Designing an antibody Fv against a Helicobacter thioesterase

The target is a thioesterase from an unclassified Helicobacter, possibly a single domain of it: MEEEQYNFDDINELKIYKKINKELCGEIAEIEPNKAIVKFTPSEKMIIDDSMIIHYGFVFSSASFCAMAAVNKPNSMIIYSEVKFLSPIELGNEVTFKANSLQSDLKKREVLVEGFLYNIKIFDAIFHIVVFEKSMFKIDFKSIT

The starting Fv, numbered sequentially along each chain, is: VH: EVQLVESGGGLVQPKGSLKLSCAASGFKFSVFEMNWVRQAPGKGLEWVARIRSKALGGVTYYADSVKDRFTISRDDSQSMLYLQMNNLKTEDTAMYYCVRDQFLYWGQGTSVTVSS VL: DIQMTQSPASLSASVGETVTITCRASGNIFRVLAWFQQKQGKSPQLLVYNAKRLLDGVPSRFSGSGSGTQYSLKINSLQPEDFGSYYCQHNYNNPVTFGGGTKLEIK

Computed backbone of the complex, before any changes:
């Protein structure tokens, strides 16, 4: 109660991943309860070879960041993802990731993430994110899976 | 549907000023960088200016030909892009286009004529 | 700054012919190169991005190629609707620059 009142303006502020590498994972363009938008700008260090194609791991890292930002809760982690890489991206391709968390009152959240280049969907995923009541380092993960 | 509609063009004398506007709709304006591109009559395309999204610091960039005379700005609450043009020269005569981020979406343009 | 040198400045060809337009960058642009078509009195339209990738809806008779500093646009089996002006553009860094353009005229 009290923290939500203090955080009215902070509802639209990232509360986790404060040390995220923005150059590798992208930047928050918008954040709201259960929603986030991340702008991902590939850099030369992400290319796989002379094709200029961006390693899929960097694409996924930005998408997963967007999913976590849509939940925006301390003590949360991704436990499952199903991902479709619908088109490769290359150097100079700025991707807009959009995440929507489907059920905000559950301990386990489903988050849909879509990625767009030139308004063409190039990435589609669902993330399952668990929100714990206490630090993840004190949790027996076998008891929650 | 993405739409970009420029306005504010017209006839202006050398050393005069003019402010161009671009009304954006059909997308979340605040998350996209925006550009101005111009085309002098019978000539090619020339990139003029860029403004990044607010999330990326709203940083601006200019072509050397307009640096220190033109100012690009944005109003995200109204979904408006602006180009303030000062100390206009005859070589600034052109059609001015509002263009979104990776140059897929272009407005119809607004015509600026700088003539004595 | 990176400058784009486009050639030829004008080109005449007959329907059914194959034409090639070239663009040279003054420095490596890592295939962050686009091709635009502009019909008389219209805004430019994006055809090709990342040197060789066709935007959806662009006919397959268009193809782009190149790397480093050398790029080209090829139009196979030229159609009447293909005439107009063509521009290359790099968007690798600021400032963004366009080539000088190629006016393609159908005989």
């Amino acid at each position: 109660m009290e923290e939500e009142q203090y955080n009215f303006d902070d509802i639209n502020e990232l509360k986790i991943y404060k040390k995220i590498n923005k150059e590798l994972c992208g930047e928050i363009a918008e954040i709201e309860p259960n929603k986030a938008i991340v702008k991902f700008t590939p850099s030369e260090k992400m290319i796989i070879d002379d094709s200029m194609i961006i390693h899929y791991g960097f694409v996924f890292s930005s998408a997963s960041f967007c999913a976590m930002a849509a939940v925006n809760k301390p003590n949360s982690m991704i436990i499952y993802s199903e991902v479709k890489f619908l088109s490769p991206i290359e150097l100079g391709n700025e991707v807009t990731f959009k995440a929507n968390s489907l059920q905000s009152d559950l301990k386990k959240r489903e988050v849909l993430v879509e990625g767009f280049l030139y308004n063409i969907k190039i990435f589609d995923a669902i993330f399952h994110i668990v929100v714990f009541e206490k630090s993840m380092f004190k949790i027996d993960f076998k008891s929650i899976t | 549907e993405v739409q970009l509609v420029e306005s504010g063009g017209g006839l202006v004398q050398p050393k005069g000023s003019l402010k161009l506007s671009c009304a954006a709709s059909g997308f979340k304006f605040s998350v996209f960088e925006m550009n101005w591109v111009r085309q002098a009559p019978g000539k090619g395309l020339e990139w003029v200016a860029r403004i990044r999204s607010k999330a990326l610091g709203g940083v601006t960039y200019y072509a050397d030909s307009v640096k220190d005379r033109f100012t690009i700005s944005r109003d995200d609450s109204q979904s408006m892009l602006y180009l303030q043009m000062n100390n206009l020269k005859t070589e600034d005569t052109a059609m001015y286009y509002c263009v979104r981020d990776q140059f897929l979406y272009w407005g119809q343009g607004t015509s600026v004529t700088v003539s004595s | 700054d990176i400058q784009m040198t486009q050639s030829p400045a004008s080109l005449s060809a007959s329907v059914g012919e194959t034409v090639t337009i070239t663009c040279r960058a003054s420095g490596n642009i890592f295939r962050v190169l686009a091709w635009f078509q502009q019909k008389q009195g219209k805004s430019p339209q994006l055809l090709v991005y990342n040197a060789k990738r066709l935007l959806d809806g662009v006919p397959s008779r268009f193809s782009g190629s190149g790397s480093g500093t050398q790029y080209s646009l090829k139009i196979n089996s030229l159609q009447p609707e293909d005439f107009g002006s063509y521009y290359c553009q790099h968007n690798y860094n600021n400032p963004v620059t366009f080539g000088g353009g190629t006016k393609l005229e159908i005989k």

All structures and effects described here come from computer predictions of the binding interface, not from measurements.

The first candidate combines heavy-chain L104M with light-chain F30Y. L104 rests against target Y118, and F30 against target M52 and L91. Predicted binding is reduced, and the complex cannot be modelled reliably. A hydroxyl may be unwelcome beside methionine and leucine, or the flexible M104 may fit Y118 less well. The starting design is kept.

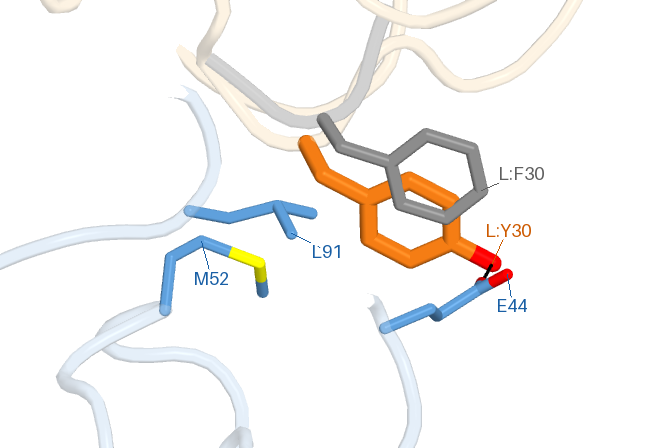
Light-chain F30Y near target E44, M52 and L91, with the old side chain in gray, the new one in orange and target residues in blue. The close-ups each come from a single predicted structure, whose polar contacts are dashed; the discussion ignores those that don't recur across predictions.

The next candidate carries light-chain F30L alone, again replacing the ring that lies against target M52 and L91. Predicted affinity is higher, and this becomes the best design so far. Leucine keeps both contacts and also reaches target E44. A smaller, branched side chain apparently fits this hydrophobic patch better than a flat ring.

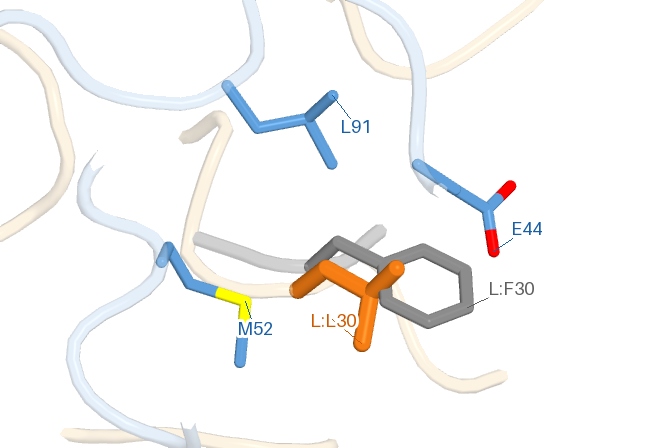
Light-chain F30L with target E44, M52 and L91.

Heavy-chain K28Y and L56K come next. K28 forms a salt bridge with target E30, while L56 leans on target E27. Predicted binding is essentially unchanged, and neither swap is kept. Y28 gives up the salt bridge but lies against target E30 and I37, and K56 stays beside E27 while hydrogen bonding to target T41. Nearby contacts shift, and heavy-chain R100 loses its hydrogen bond to target N119, so gains and losses may cancel.

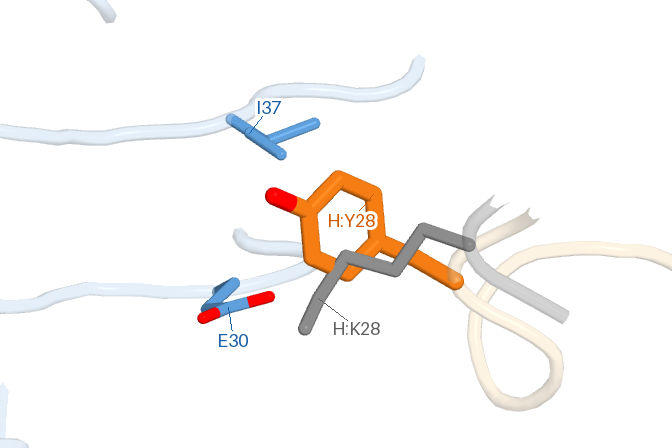
Heavy-chain K28Y with target E30 and I37.

Heavy-chain V31I is then paired with light-chain K52R. V31 contacts target I37, and K52 only grazes target E90. The result is a predicted gain, and both swaps enter the best design so far. I31 spreads across target A29, I37 and K39, and its backbone hydrogen bonds to K39. R52 forms a salt bridge with target E90 and a hydrogen bond to the backbone of target S51. Each swap keeps its chemical character while extending its reach, and either could account for the gain.

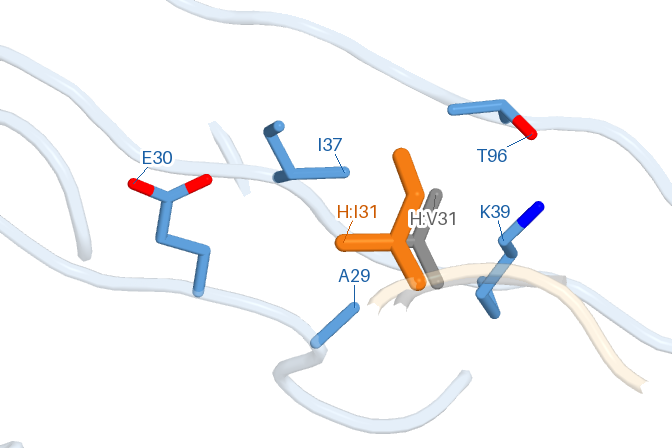
Heavy-chain V31I with target A29, E30, I37, K39 and T96.

Another candidate joins heavy-chain Y105T to light-chain R52K and Y92F. Y105 hydrogen bonds to target N119, R52 holds target E90 and S51, and Y92 hydrogen bonds to target E44. This is expected to be a much weaker binder, and it is dropped. No dependable structure emerges, but phenylalanine lacks the hydroxyl that bonded to E44, and threonine may be too short to reach N119. Lysine at 52 served in earlier designs, so it is unlikely to explain the whole loss.

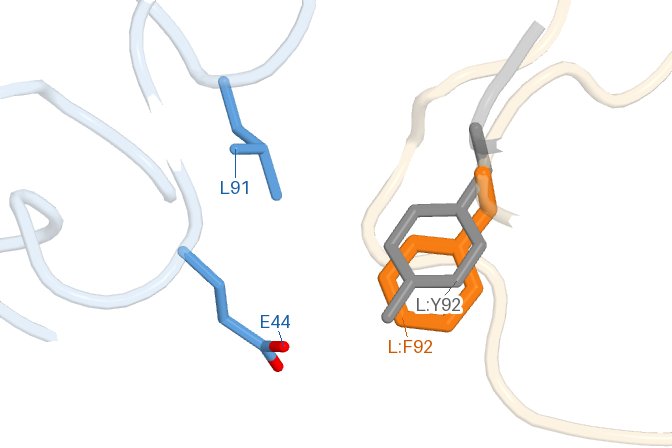
Light-chain Y92F with target E44 and L91.

Heavy-chain R100K is tested with light-chain Y49W and D56N. The framework residue Y49 sits against target Y118, whereas R100 and D56 merely brush target N119 and I120, respectively. A large predicted loss follows, with no trustworthy placement of the Fv, and the swaps are discarded. Y49 has the firmest contact, so crowding by the larger tryptophan is plausible, though the other swaps cannot be excluded.

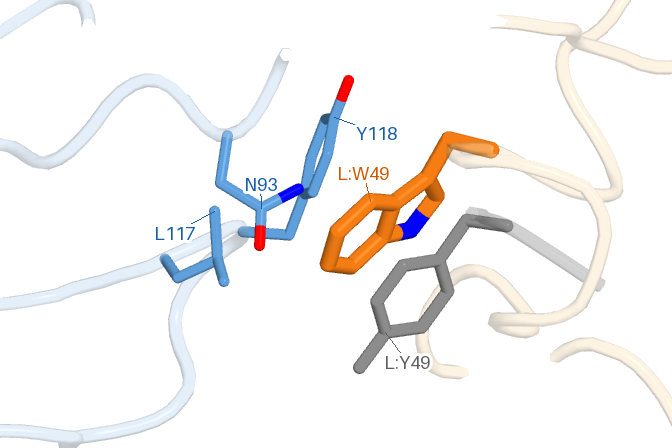
Light-chain Y49W with target N93, L117 and Y118.

Light-chain Y49N and R52N replace the ring against target Y118 and the arginine that engages target E90 and S51. Predicted affinity is far lower, the binding geometry is uncertain, and the candidate is set aside. Asparagine is short and neutral, so it probably supplies neither the broad surface of tyrosine nor the charge and reach of arginine.

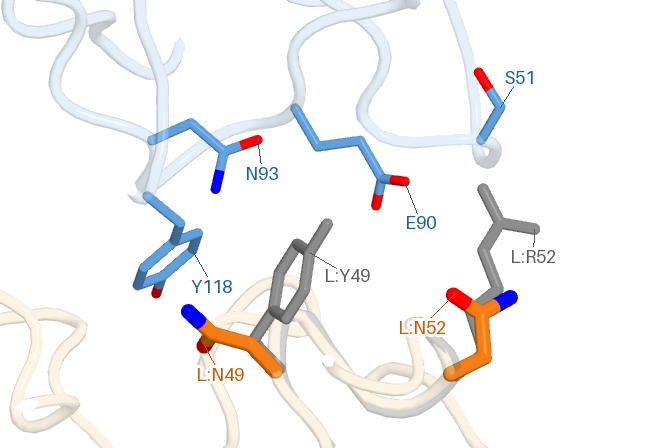
Light-chain Y49N and R52N, overlaid on the earlier design's pose, with target S51, E90, N93 and Y118.

Heavy-chain Q102Y changes a glutamine that touches target E94 and Y118 and hydrogen bonds to the E94 backbone. The swap is predicted to be tolerated but brings no advantage, so glutamine stays. Tyrosine touches the same residues, and its backbone hydrogen bonds to Y118 while the bond to E94 disappears. The position seems able to trade one arrangement for an equivalent one.

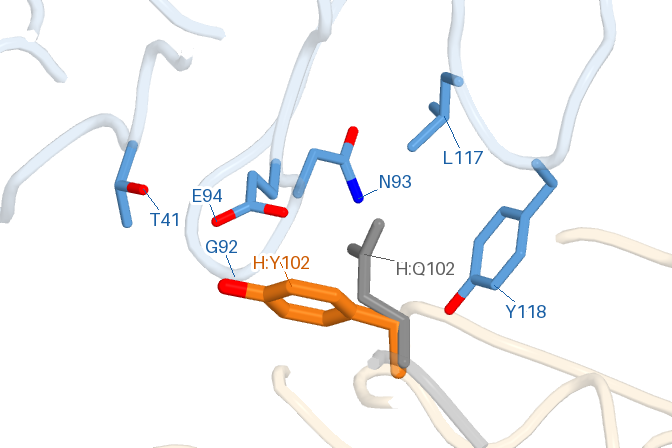
Heavy-chain Q102Y with target T41, G92, N93, E94, L117 and Y118.

Light-chain R31L replaces an arginine that hydrogen bonds to the backbone of target D50 and lies along target M52. On its own, this swap is predicted to be severely damaging, and it is rejected. The complex no longer has a well-defined arrangement. Leucine could still suit a methionine, but its side chain cannot donate a hydrogen bond, which suggests that this target loop needs a long, polar partner.

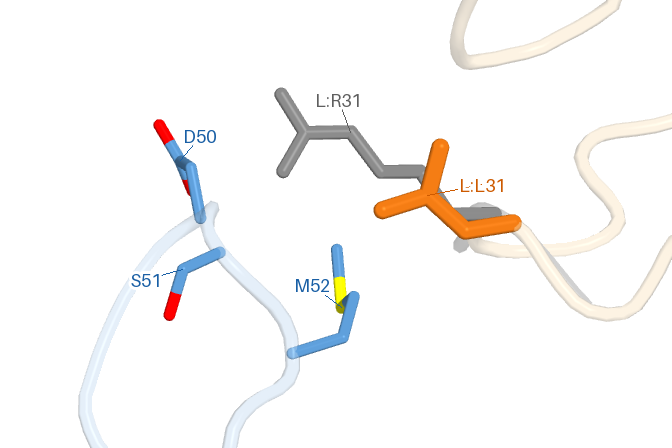
Light-chain R31L with target D50, S51 and M52.

Heavy-chain I31V is combined with light-chain L30G and V32A. I31 covers target A29, I37 and K39; L30 meets target E44, M52 and L91; and V32 rests on target L91 and G92. Predicted binding is sharply reduced, no convincing complex forms in the model, and nothing is kept. Every swap removes hydrophobic bulk. Since earlier designs accommodated V31, the likelier cause is the space left around L91 by the light-chain pair.

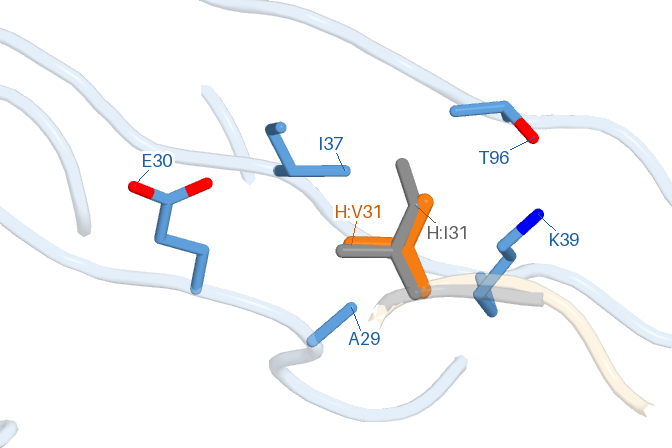
Heavy-chain I31V, overlaid on the earlier design's pose, with target A29, E30, I37, K39 and T96.

Light-chain L30T and Y92F alter two residues that meet target E44: L30 also contacts target M52 and L91, and Y92 supplies a hydrogen bond. The candidate is expected to be a far weaker binder and is not retained. Its contacts cannot be read reliably, but a short, polar threonine probably covers the hydrophobic patch poorly, while F92 again lacks the hydroxyl.

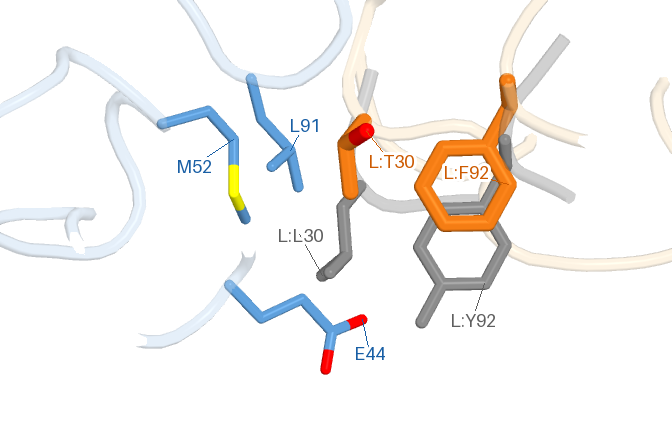
Light-chain L30T and Y92F with target E44, M52 and L91.

Heavy-chain F32D, A55S and G58Y follow. F32 skims target K39, A55 sits against target A29, and G58 has no consistent target contact. The outcome is a large predicted loss without a credible binding mode, so all three are dropped. Such modest contacts do not explain it. Replacing an aromatic residue or a glycine may disturb the antibody's own loops.

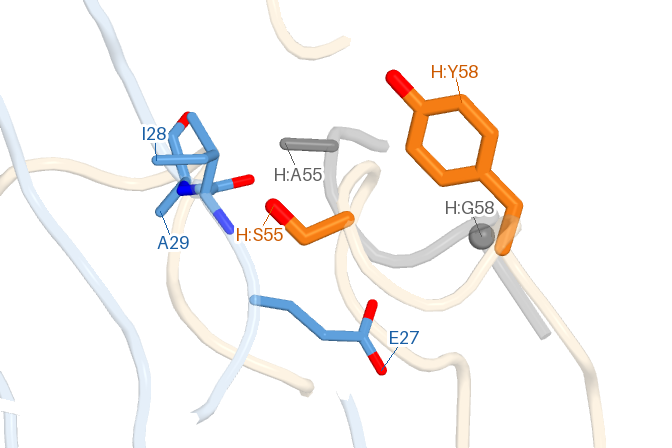
Heavy-chain A55S and G58Y, overlaid on the earlier design's pose, with target E27, I28 and A29.

Heavy-chain I31T and L104Q are tried alongside light-chain D56F. I31 lies across target A29, I37 and K39, L104 contacts target Y118, and D56 is at the fringe of target I120. Predicted affinity is much lower, with the Fv's position unresolved, and the best design so far stands. Both heavy-chain swaps put polar groups into hydrophobic contacts, a reasonable explanation, although D56F may contribute.

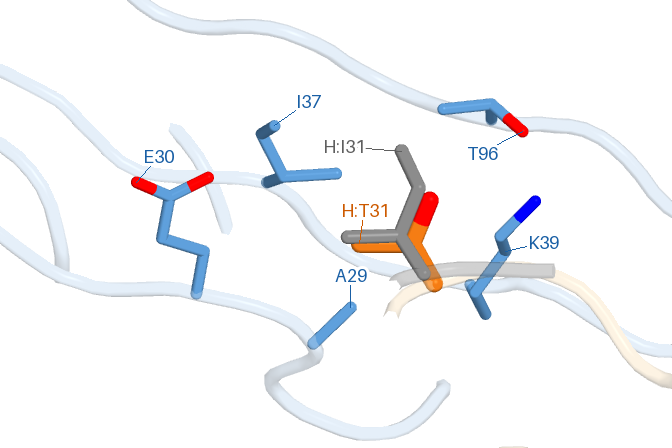
Heavy-chain I31T, overlaid on the earlier design's pose, with target A29, E30, I37, K39 and T96.

Heavy-chain F32A is joined by light-chain L30K and Y92F. F32 is marginally in touch with target K39, L30 contacts target E44, M52 and L91, and Y92 hydrogen bonds to E44. Predicted binding is reduced, and the swaps are not adopted. A32 still skims K39, and K30 keeps leucine's contacts while adding a salt bridge to E44. Heavy-chain D101 also gains a salt bridge, to K39. However, F92 loses its hydrogen bond, as do light-chain R52 and R53 with target S51 and S87, respectively. The new charge pairs apparently do not make up for these losses.

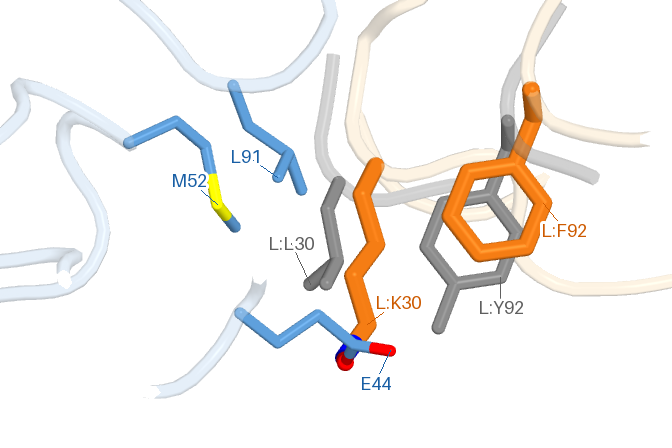
Light-chain L30K and Y92F with target E44, M52 and L91.

Heavy-chain D101E is combined with light-chain L55I and N91Y. D101 sits close to the like charge of target E94, while L55 and N91 make no lasting target contact. The combination is predicted to be advantageous and becomes the best design so far. The longer E101 forms a salt bridge with target K39, although it remains near E94. I55 joins the residues around target Y118, and Y91 lies against target G92, where the absence of a side chain lets a ring approach the backbone. Light-chain N50 gains a hydrogen bond to target E90, and a few other contacts fade. Any of the three swaps may contribute to the gain.

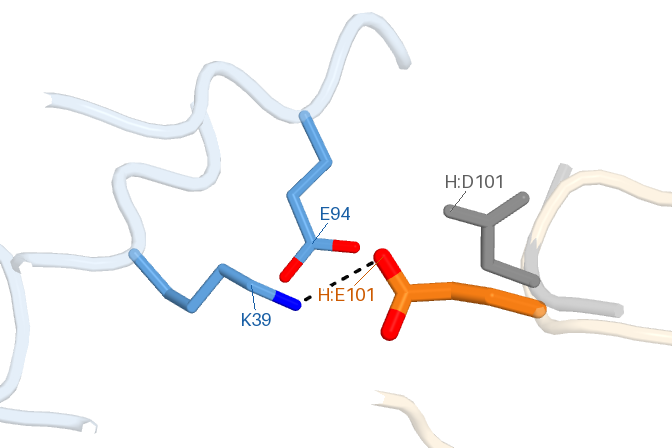
Heavy-chain D101E with target K39 and E94.

Heavy-chain S30R and F32D change a serine with no regular target contact and the phenylalanine at the edge of target K39. A large predicted loss results, the complex is poorly defined, and both are discarded. Although aspartate might seem a good partner for K39, it may instead disrupt its own loop or repel the acidic residues nearby.

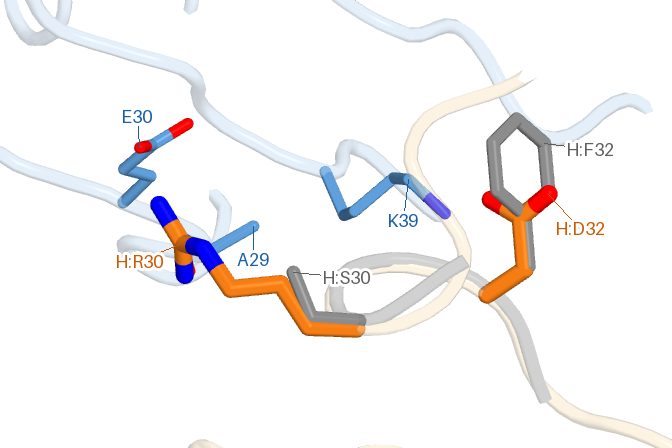
Heavy-chain F32D and S30R, overlaid on the earlier design's pose, with target A29, E30 and K39.

Heavy-chain S30R is also paired with G57D; neither original residue consistently touches the target. Predicted binding is about the same, and the swaps are not carried forward. R30 just reaches target A29 and E30, and D57 makes no persistent contact. Because R30 is tolerated here, F32D is the likelier cause of the preceding loss.

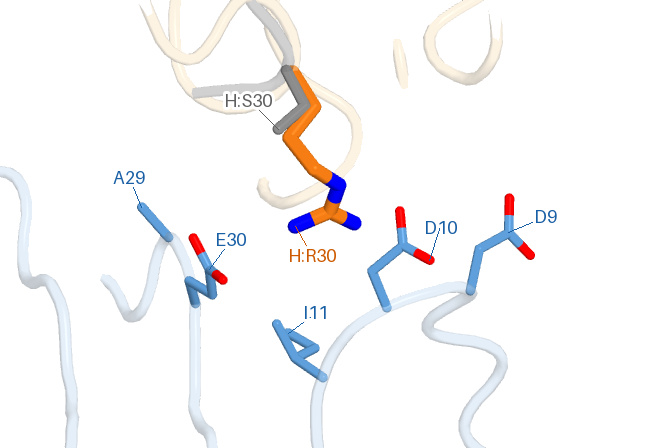
Heavy-chain S30R with target D9, D10, I11, A29 and E30.

The best design overall carries heavy-chain V31I and D101E with light-chain F30L, K52R, L55I and N91Y. It is expected to be a much stronger binder than the starting Fv, though its modelled interface is only moderately certain.

Its sequence is: VH: EVQLVESGGGLVQPKGSLKLSCAASGFKFSIFEMNWVRQAPGKGLEWVARIRSKALGGVTYYADSVKDRFTISRDDSQSMLYLQMNNLKTEDTAMYYCVREQFLYWGQGTSVTVSS VL: DIQMTQSPASLSASVGETVTITCRASGNILRVLAWFQQKQGKSPQLLVYNARRLIDGVPSRFSGSGSGTQYSLKINSLQPEDFGSYYCQHYYNNPVTFGGGTKLEIK

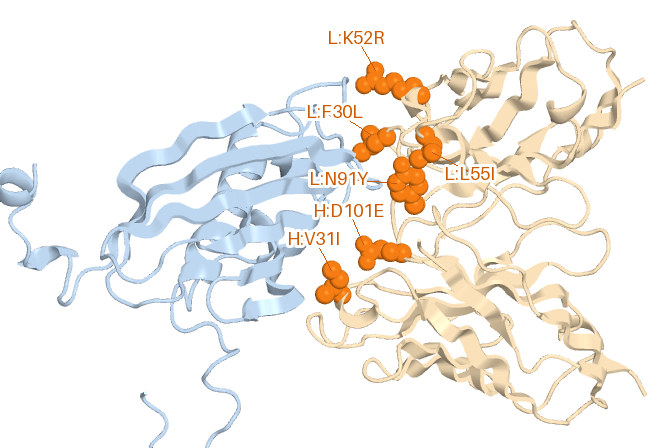
The final complex, with the target in pale blue, the binder in pale orange and side chains that differ from the start as orange spheres.

For this target, the predictions favor well-fitted hydrophobic side chains bordered by long polar ones. Leucine at light-chain 30 suits target M52 and L91, with valine at light-chain 32 beside it. Isoleucine at heavy-chain 31 covers the strand residues A29 and I37 of the target. Target Y118 is surrounded by light-chain L46, Y49 and I55 and heavy-chain L104, while heavy-chain 102 accepts glutamine or tyrosine. Light-chain Y91 covers target G92.

Around these patches, the favored design places arginine at light-chain 31 for the target D50 backbone, arginines at light-chain 52 and 53 for target E90, and glutamate at heavy-chain 101 for target K39. Tyrosines at light-chain 92 and heavy-chain 105 hydrogen bond to target E44 and N119.

The clearest predicted liability is leucine at light-chain 31. Evidence from combined swaps also argues against shrinking the hydrophobic contacts or making them polar, replacing light-chain Y49, removing the hydroxyl of light-chain Y92, and placing aspartate at heavy-chain 32.